# Minibinder swaps against bacterial holo-[acyl-carrier-protein] synthase

Target sequence: MRRVCYNNTIMTVKGIGIDIAETKRFFPFSKDRENRFLVSNFSKGELDYCFSFHDPTEHLAGTFAAKEAVVKAIGNQKLLQSTIEIRREKSGMPSVWIANKKQKSIFISISHTKDIATSIAIQQK

Starting binder: SEPLTITLFVRSAEDAEAVIEAVTELVRELRARGFDSPVIIRINGREIRVNPDDEESIERLGEAILRILEQ

All structures and binding outcomes here are predictions from modeled complexes, not measurements.

## Glutamate 2 to histidine, valine 19 to lysine, alanine 22 to valine

The predicted effect is strongly negative against the parent sequence, the best design so far. Before the swaps, binder Glu2 meets target Thr113, while helical Ala22 rests on target Ile16 and Val19 grazes it. The variant has no reliable placement, so the cause is unresolved.

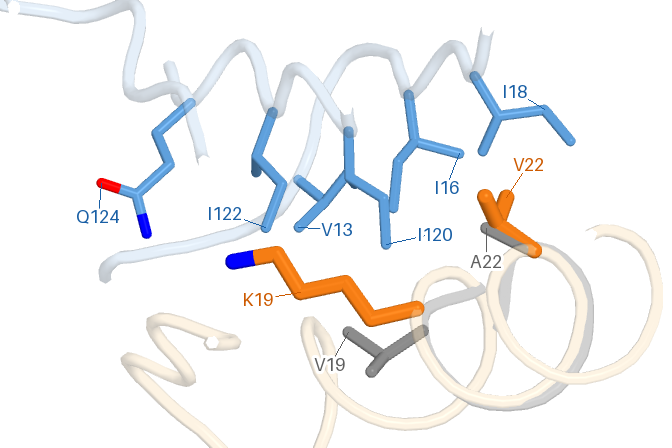
Valine 19 to lysine and alanine 22 to valine, overlaid on the parent pose near target Ile16, with old side chains gray, new ones orange and target residues blue. In every panel, a dashed line is a polar contact in that particular model; a bond that most other predictions lack is treated as absent in the text.

## Valine 19 to leucine

This swap has a negative predicted effect. The longer binder side chain brushes target Ile122 as well as Ile16 but settles against neither, so the extra hydrophobic bulk seems to buy little.

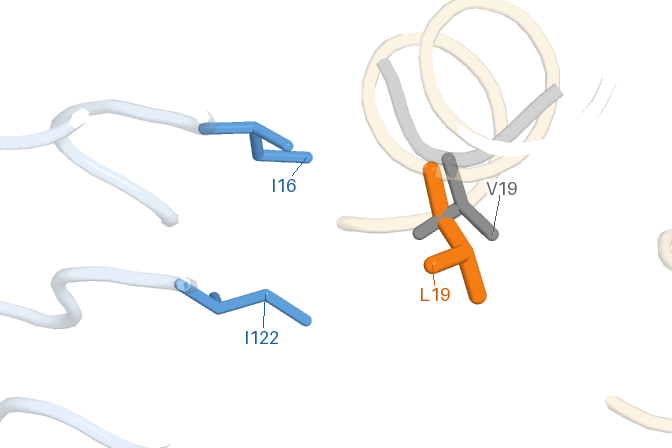
Valine 19 to leucine, with target Ile16 and Ile122.

## Leucine 4 to arginine, alanine 22 to leucine, glutamate 25 to alanine

Together these have a large negative predicted effect. In the parent sequence, strand residue Leu4 nestles against target Ser111, His112, Thr113 and Thr118, while binder Ala22 and Glu25 meet target Ile16 and Ile18. The new binding mode is uncertain. A long, charged arginine may suit the leucine's site poorly, but it is not tested alone.

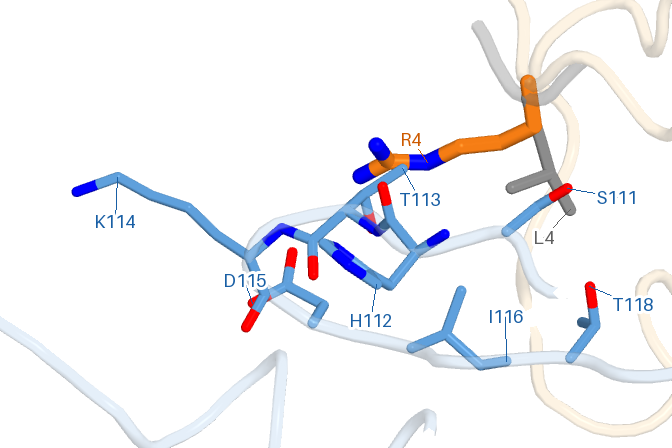
Leucine 4 to arginine, overlaid on the parent pose near target Ser111, His112, Thr113 and Thr118.

## Arginine 33 to histidine

The predicted effect is strongly positive. On the binder helix, Arg33 lies against target Ile20, whereas His33 also reaches Glu22 and Ile116. A compact, largely neutral ring plausibly fits this partly hydrophobic patch better than a flexible, charged chain. Elsewhere, binder Glu14 and Asp15 pick up target Met11, and binder Leu26 leaves target Ile120. This design becomes the parent sequence.

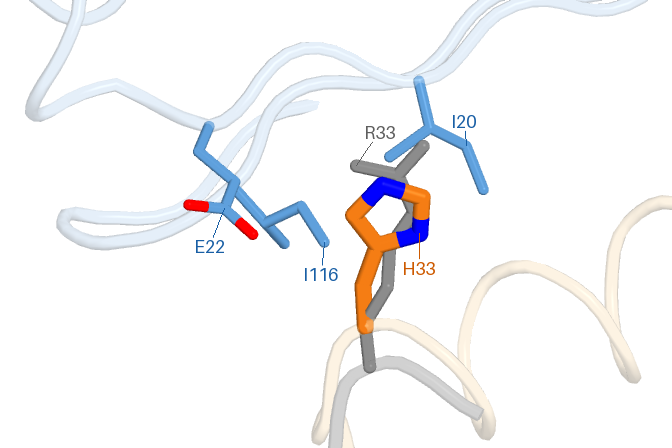
Arginine 33 to histidine, with target Ile20, Glu22 and Ile116.

## Glutamate 14 to glutamine, aspartate 15 to isoleucine, alanine 18 to isoleucine

For this design, the predicted effect is sharply negative. Early in the parent's helix, Glu14 lies along target Thr9 to Met11, Asp15 hydrogen-bonds to target Thr12 and Val13, and Ala18 skims target Ile16. The variant finds no dependable pose. Isoleucine cannot replace the aspartate's side-chain hydrogen bonds, a possible but unisolated cause.

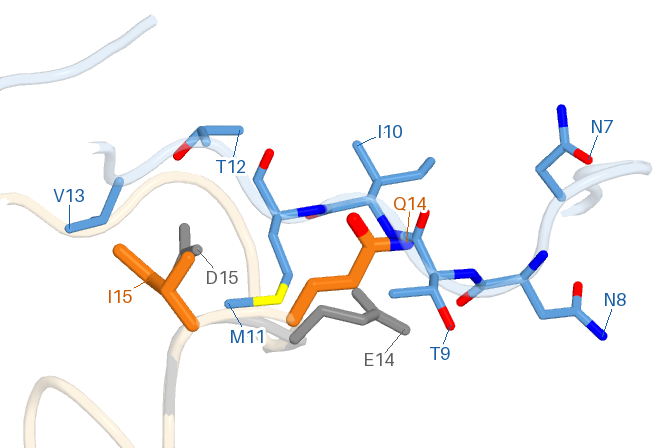
Glutamate 14 to glutamine and aspartate 15 to isoleucine, overlaid on the parent pose near target Thr9 to Val13.

## Alanine 13 to tyrosine

A strongly negative effect is predicted. Binder Ala13 has no consistent partner, while the tyrosine meets target Tyr6. Other contacts form too, but binder Arg11 loses target Gln124, and binder Glu14 and Asp15 lose target Met11. The large ring may gain its partner by unsettling the start of the helix.

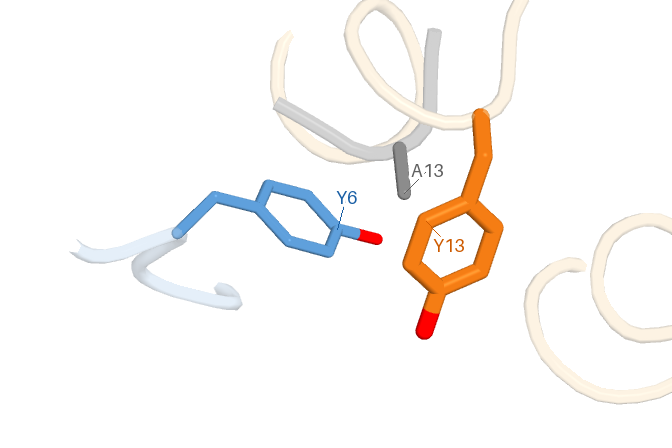
Alanine 13 to tyrosine, with target Tyr6.

## Leucine 4 to serine

The predicted effect is negative by a wide margin. Binder Leu4 fills a site formed by target Ser111 to Thr113 and Thr118, and with serine the complex cannot be modeled reliably. A small polar group probably leaves that space unfilled, suggesting that the leucine anchors the strand.

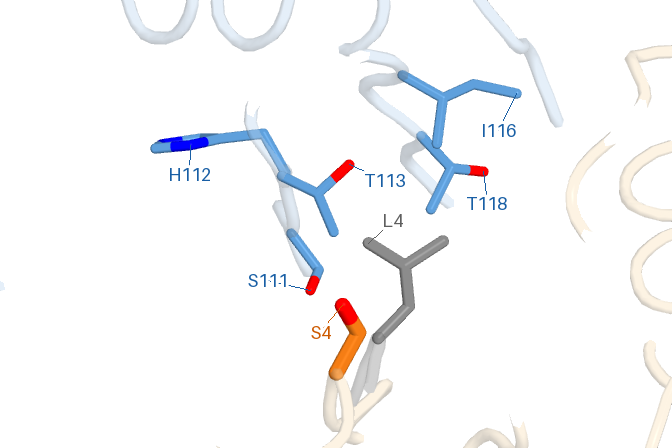
Leucine 4 to serine, overlaid on the parent pose near target Ser111, His112, Thr113 and Thr118.

## Threonine 5 to asparagine

Here the predicted effect is heavily negative. Both binder residues keep a backbone hydrogen bond to target Ser111. Farther off, binder Ala18 and Glu21 engage target Tyr6 and Arg2, while binder Glu14 loses target Met11. These contacts offer no clear explanation, though branched threonine generally favors a strand more than asparagine does.

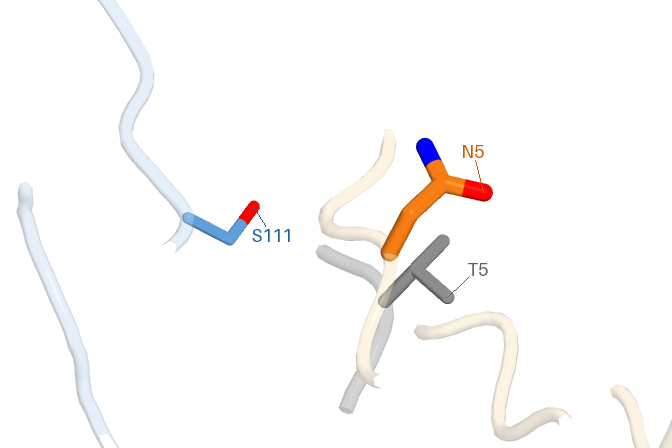
Threonine 5 to asparagine, with target Ser111.

## Glutamate 25 to phenylalanine

The swap produces a large negative predicted effect. Binder Glu25 rests on target Ile18, but the phenylalanine meets target Arg2 instead. Despite some new contacts, binder Leu4 loses target Thr118, and binder Glu14 and Asp15 lose target Met11. The ring appears to disturb the wider fit without improving hydrophobic packing on Ile18.

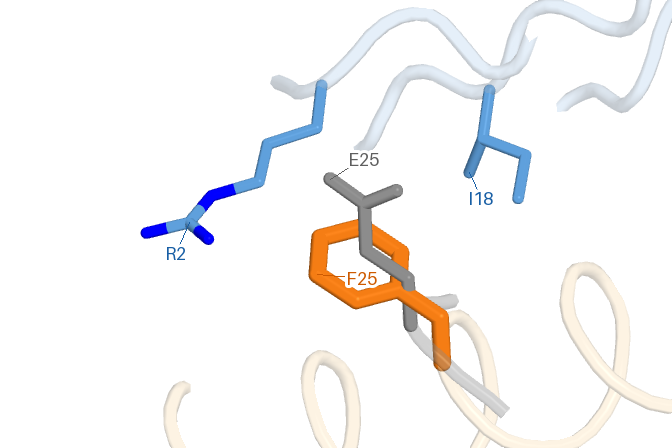
Glutamate 25 to phenylalanine, with target Arg2 and Ile18.

## Leucine 26 to phenylalanine

The predicted effect is strongly negative. Binder Leu26 contacts target Ile18, and the ring extends to Ile20 and Thr118. Binder Phe9 and Arg11 gain hydrogen bonds to target Gln124, but binder Leu30 and His33 both lose target Ile116. The bulkier residue may prop the far end of the helix away from the target.

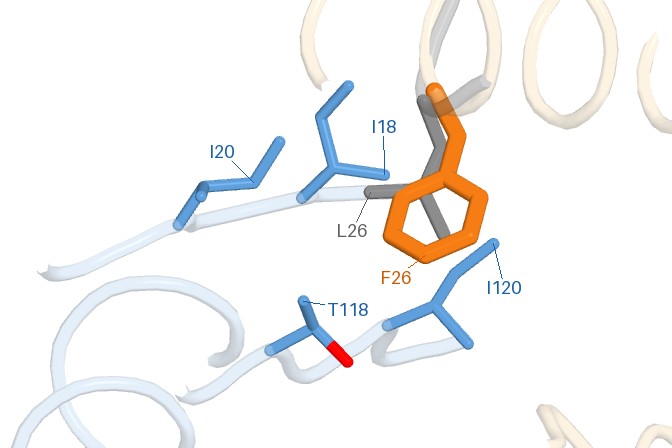
Leucine 26 to phenylalanine, with target Ile18, Ile20, Thr118 and Ile120.

## Glutamate 2 to aspartate, proline 3 to alanine, aspartate 15 to glutamate

In combination, their predicted effect is very negative. Binder loop position 2 weakens its contact with target Thr113, and position 3 stays marginal. Binder Glu15 still touches target Val13 but trades the aspartate's hydrogen bonds for one to target Gln124. The pose shifts, and binder Arg11 and Glu14 lose contacts. Side-chain length may matter at position 15, although the other swaps could contribute.

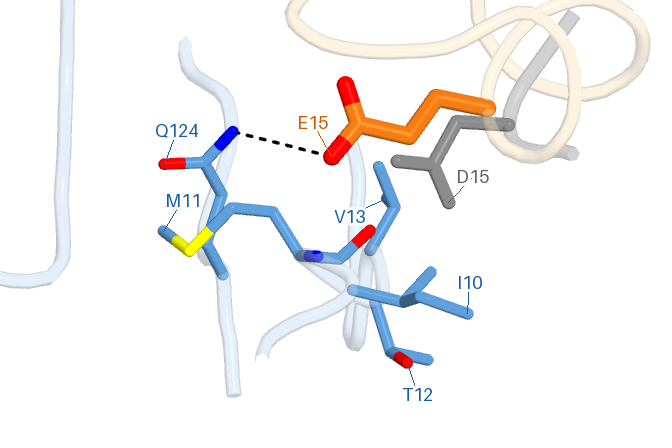
Aspartate 15 to glutamate, with target Thr12, Val13 and Gln124.

## Leucine 26 to arginine

The effect is predicted to be strongly negative. Binder Leu26 sits against target Ile18, and the arginine variant has no trustworthy placement. Pressing a charge onto this hydrophobic surface is probably costly. Alongside the phenylalanine result, this suggests that both size and nonpolar character matter.

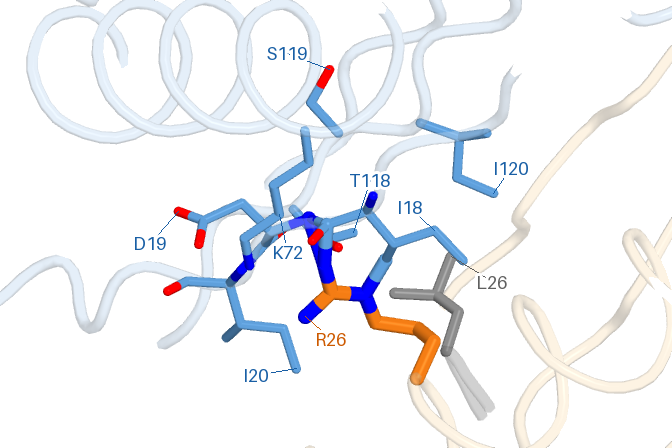
Leucine 26 to arginine, with target Ile18, Ile20, Lys72 and Ile120.

## Leucine 4 to proline, alanine 18 to phenylalanine, leucine 26 to isoleucine

This design carries a large negative predicted effect. The swaps alter the binder's contacts around target Thr113, Ile16 and Ile18, respectively, and no convincing pose emerges. Proline lacks a backbone hydrogen-bond donor and tends to disrupt strands, making it a suspect, but the swaps cannot be separated.

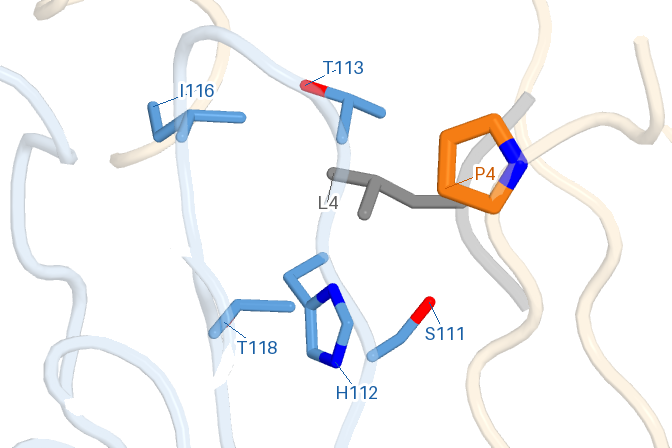
Leucine 4 to proline, overlaid on the parent pose near target Ser111, His112, Thr113 and Thr118.

## Phenylalanine 35 to histidine

The predicted effect is positive. In the loop after the binder helix, Phe35 leans on target Ile116, while His35 only brushes it. The contacts do not explain the gain, though a smaller, more polar ring may suit the edge of the interface. His35 joins His33 in the parent sequence.

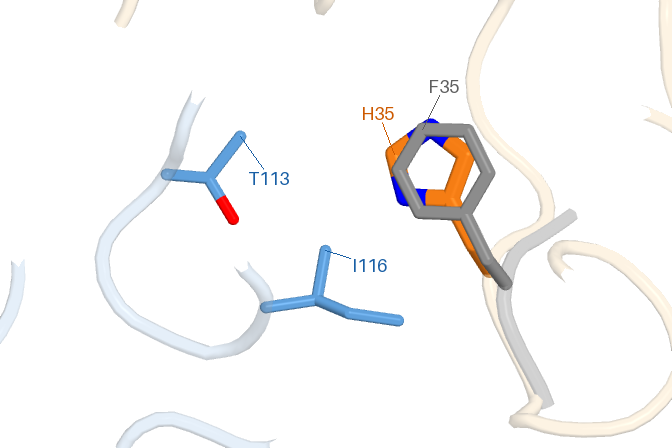
Phenylalanine 35 to histidine, with target Thr113 and Ile116.

## Serine 12 to asparagine, alanine 18 to arginine, glutamate 29 to arginine

Together these have a positive predicted effect. Binder loop residue Asn12 sits more firmly than serine against target Ile10 and Thr12. Where binder Ala18 only skims target Ile16, Arg18 hydrogen-bonds to the backbone of target Val13 and Lys14, a task suited to its long reach. Binder Phe9 and Arg11 also gain backbone hydrogen bonds to target Gln124.

Binder position 29, previously grazing target Ile18 and Ile20, now puts a positive charge near target Lys72, a possible cost. No swap can be credited individually, and all three enter the parent sequence.

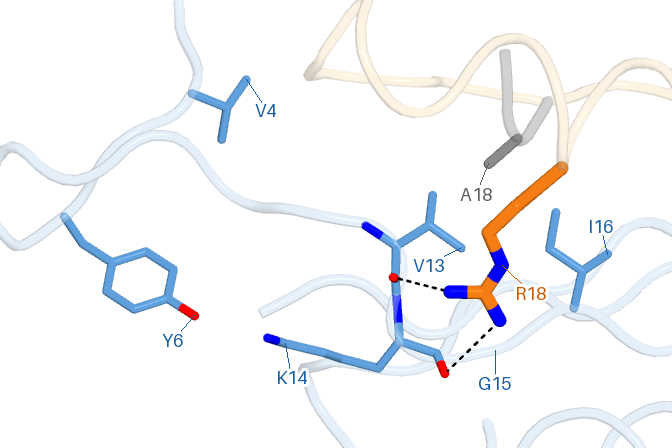
Alanine 18 to arginine, with target Val13, Lys14, Gly15 and Ile16.

## Leucine 4 to phenylalanine

The predicted effect is decidedly negative, and large. The ring keeps the leucine's partners and adds target Ile116, and binder Arg29 gains target Ile18. However, binder Ile6 loses target Ile120 along the strand. With serine also unfavorable, the site seems to need a medium-sized hydrophobic residue, with extra bulk displacing its neighbors.

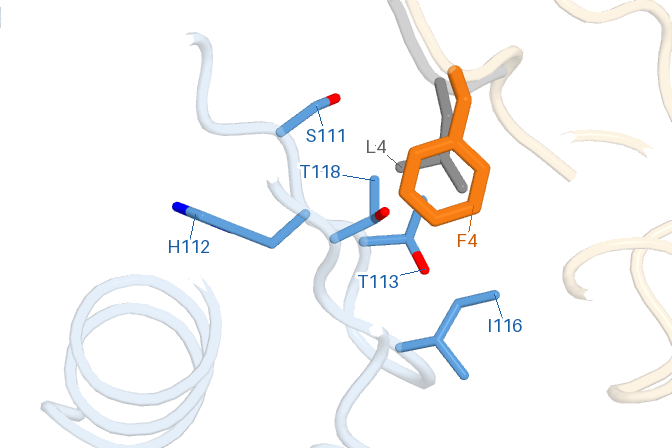
Leucine 4 to phenylalanine, with target Ser111, His112, Thr113, Ile116 and Thr118.

## Alanine 13 to proline

The predicted effect is essentially neutral. Neither binder residue makes lasting contact with the target. Proline is often tolerated at the start of a helix and is much smaller than the tyrosine tried here. The parent sequence keeps alanine.

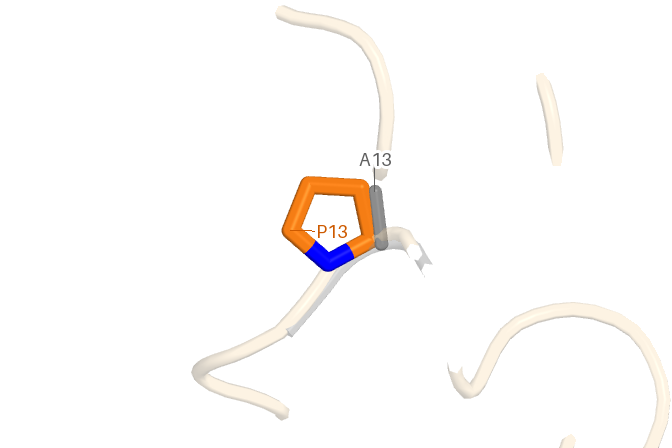
Alanine 13 to proline, with no target residue close enough to draw.

## Threonine 7 to phenylalanine

A negative effect is predicted. The binder's backbone hydrogen bond to target Ser109 persists, and the ring finds no new partner. The contacts leave the decline unexplained, though exposing a large hydrophobic group could be unfavorable.

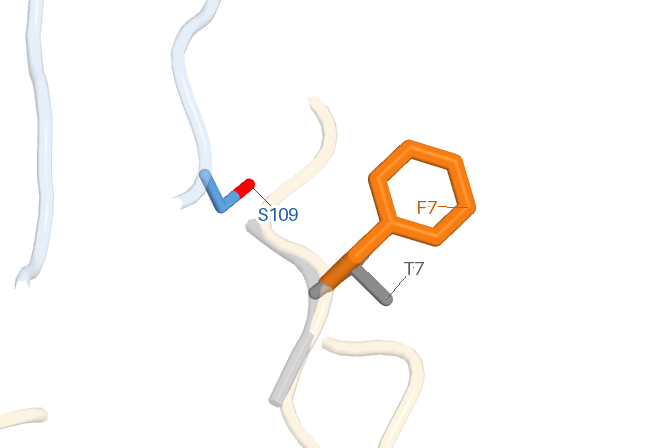
Threonine 7 to phenylalanine, with target Ser109.

## The best design and what the predictions favor

The best design carries Asn12, Arg18, Arg29, His33 and His35. Its interface is modeled with confidence, and its predicted binding is far better than that of the starting binder.

Final binder: SEPLTITLFVRNAEDAERVIEAVTELVRRLRAHGHDSPVIIRINGREIRVNPDDEESIERLGEAILRILEQ

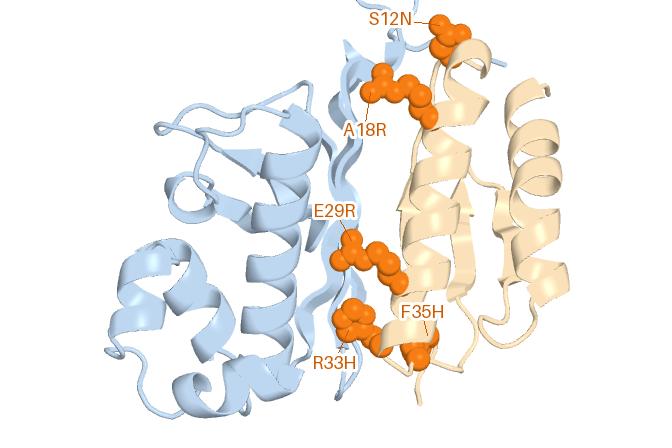
The final complex, with the target pale blue, the binder pale orange and side chains that differ from the start as orange spheres.

The predictions favor a binder strand paired with target Ser109 and Ser111 through backbone hydrogen bonds, with threonine preferred to the alternatives tried at binder positions 5 and 7. Binder Leu4 fills the site beside target Thr113 and Thr118, while binder Ile6 and Leu8, never varied, cover target Ile120.

Along the binder helix, Ala22, Glu25, Leu26 and Leu30 lie over target Ile16, Ile18 and Ile20, with leucine favored at position 26. Histidine at binder position 33, meeting target Ile20, Glu22 and Ile116, gives the largest predicted gain, and histidine also suits position 35. At the other end, the models favor polar binder residues against target Ile10 to Lys14: Asp15, Asn12 and Arg18, although each is assessed only within a group of swaps.

The predictions argue against a much smaller or larger residue at binder position 4, arginine at 26, and large aromatic rings at 7, 13, 25 or 26. Added contacts are a poor guide by themselves, since bulky swaps here often gain a partner while loosening the fit elsewhere.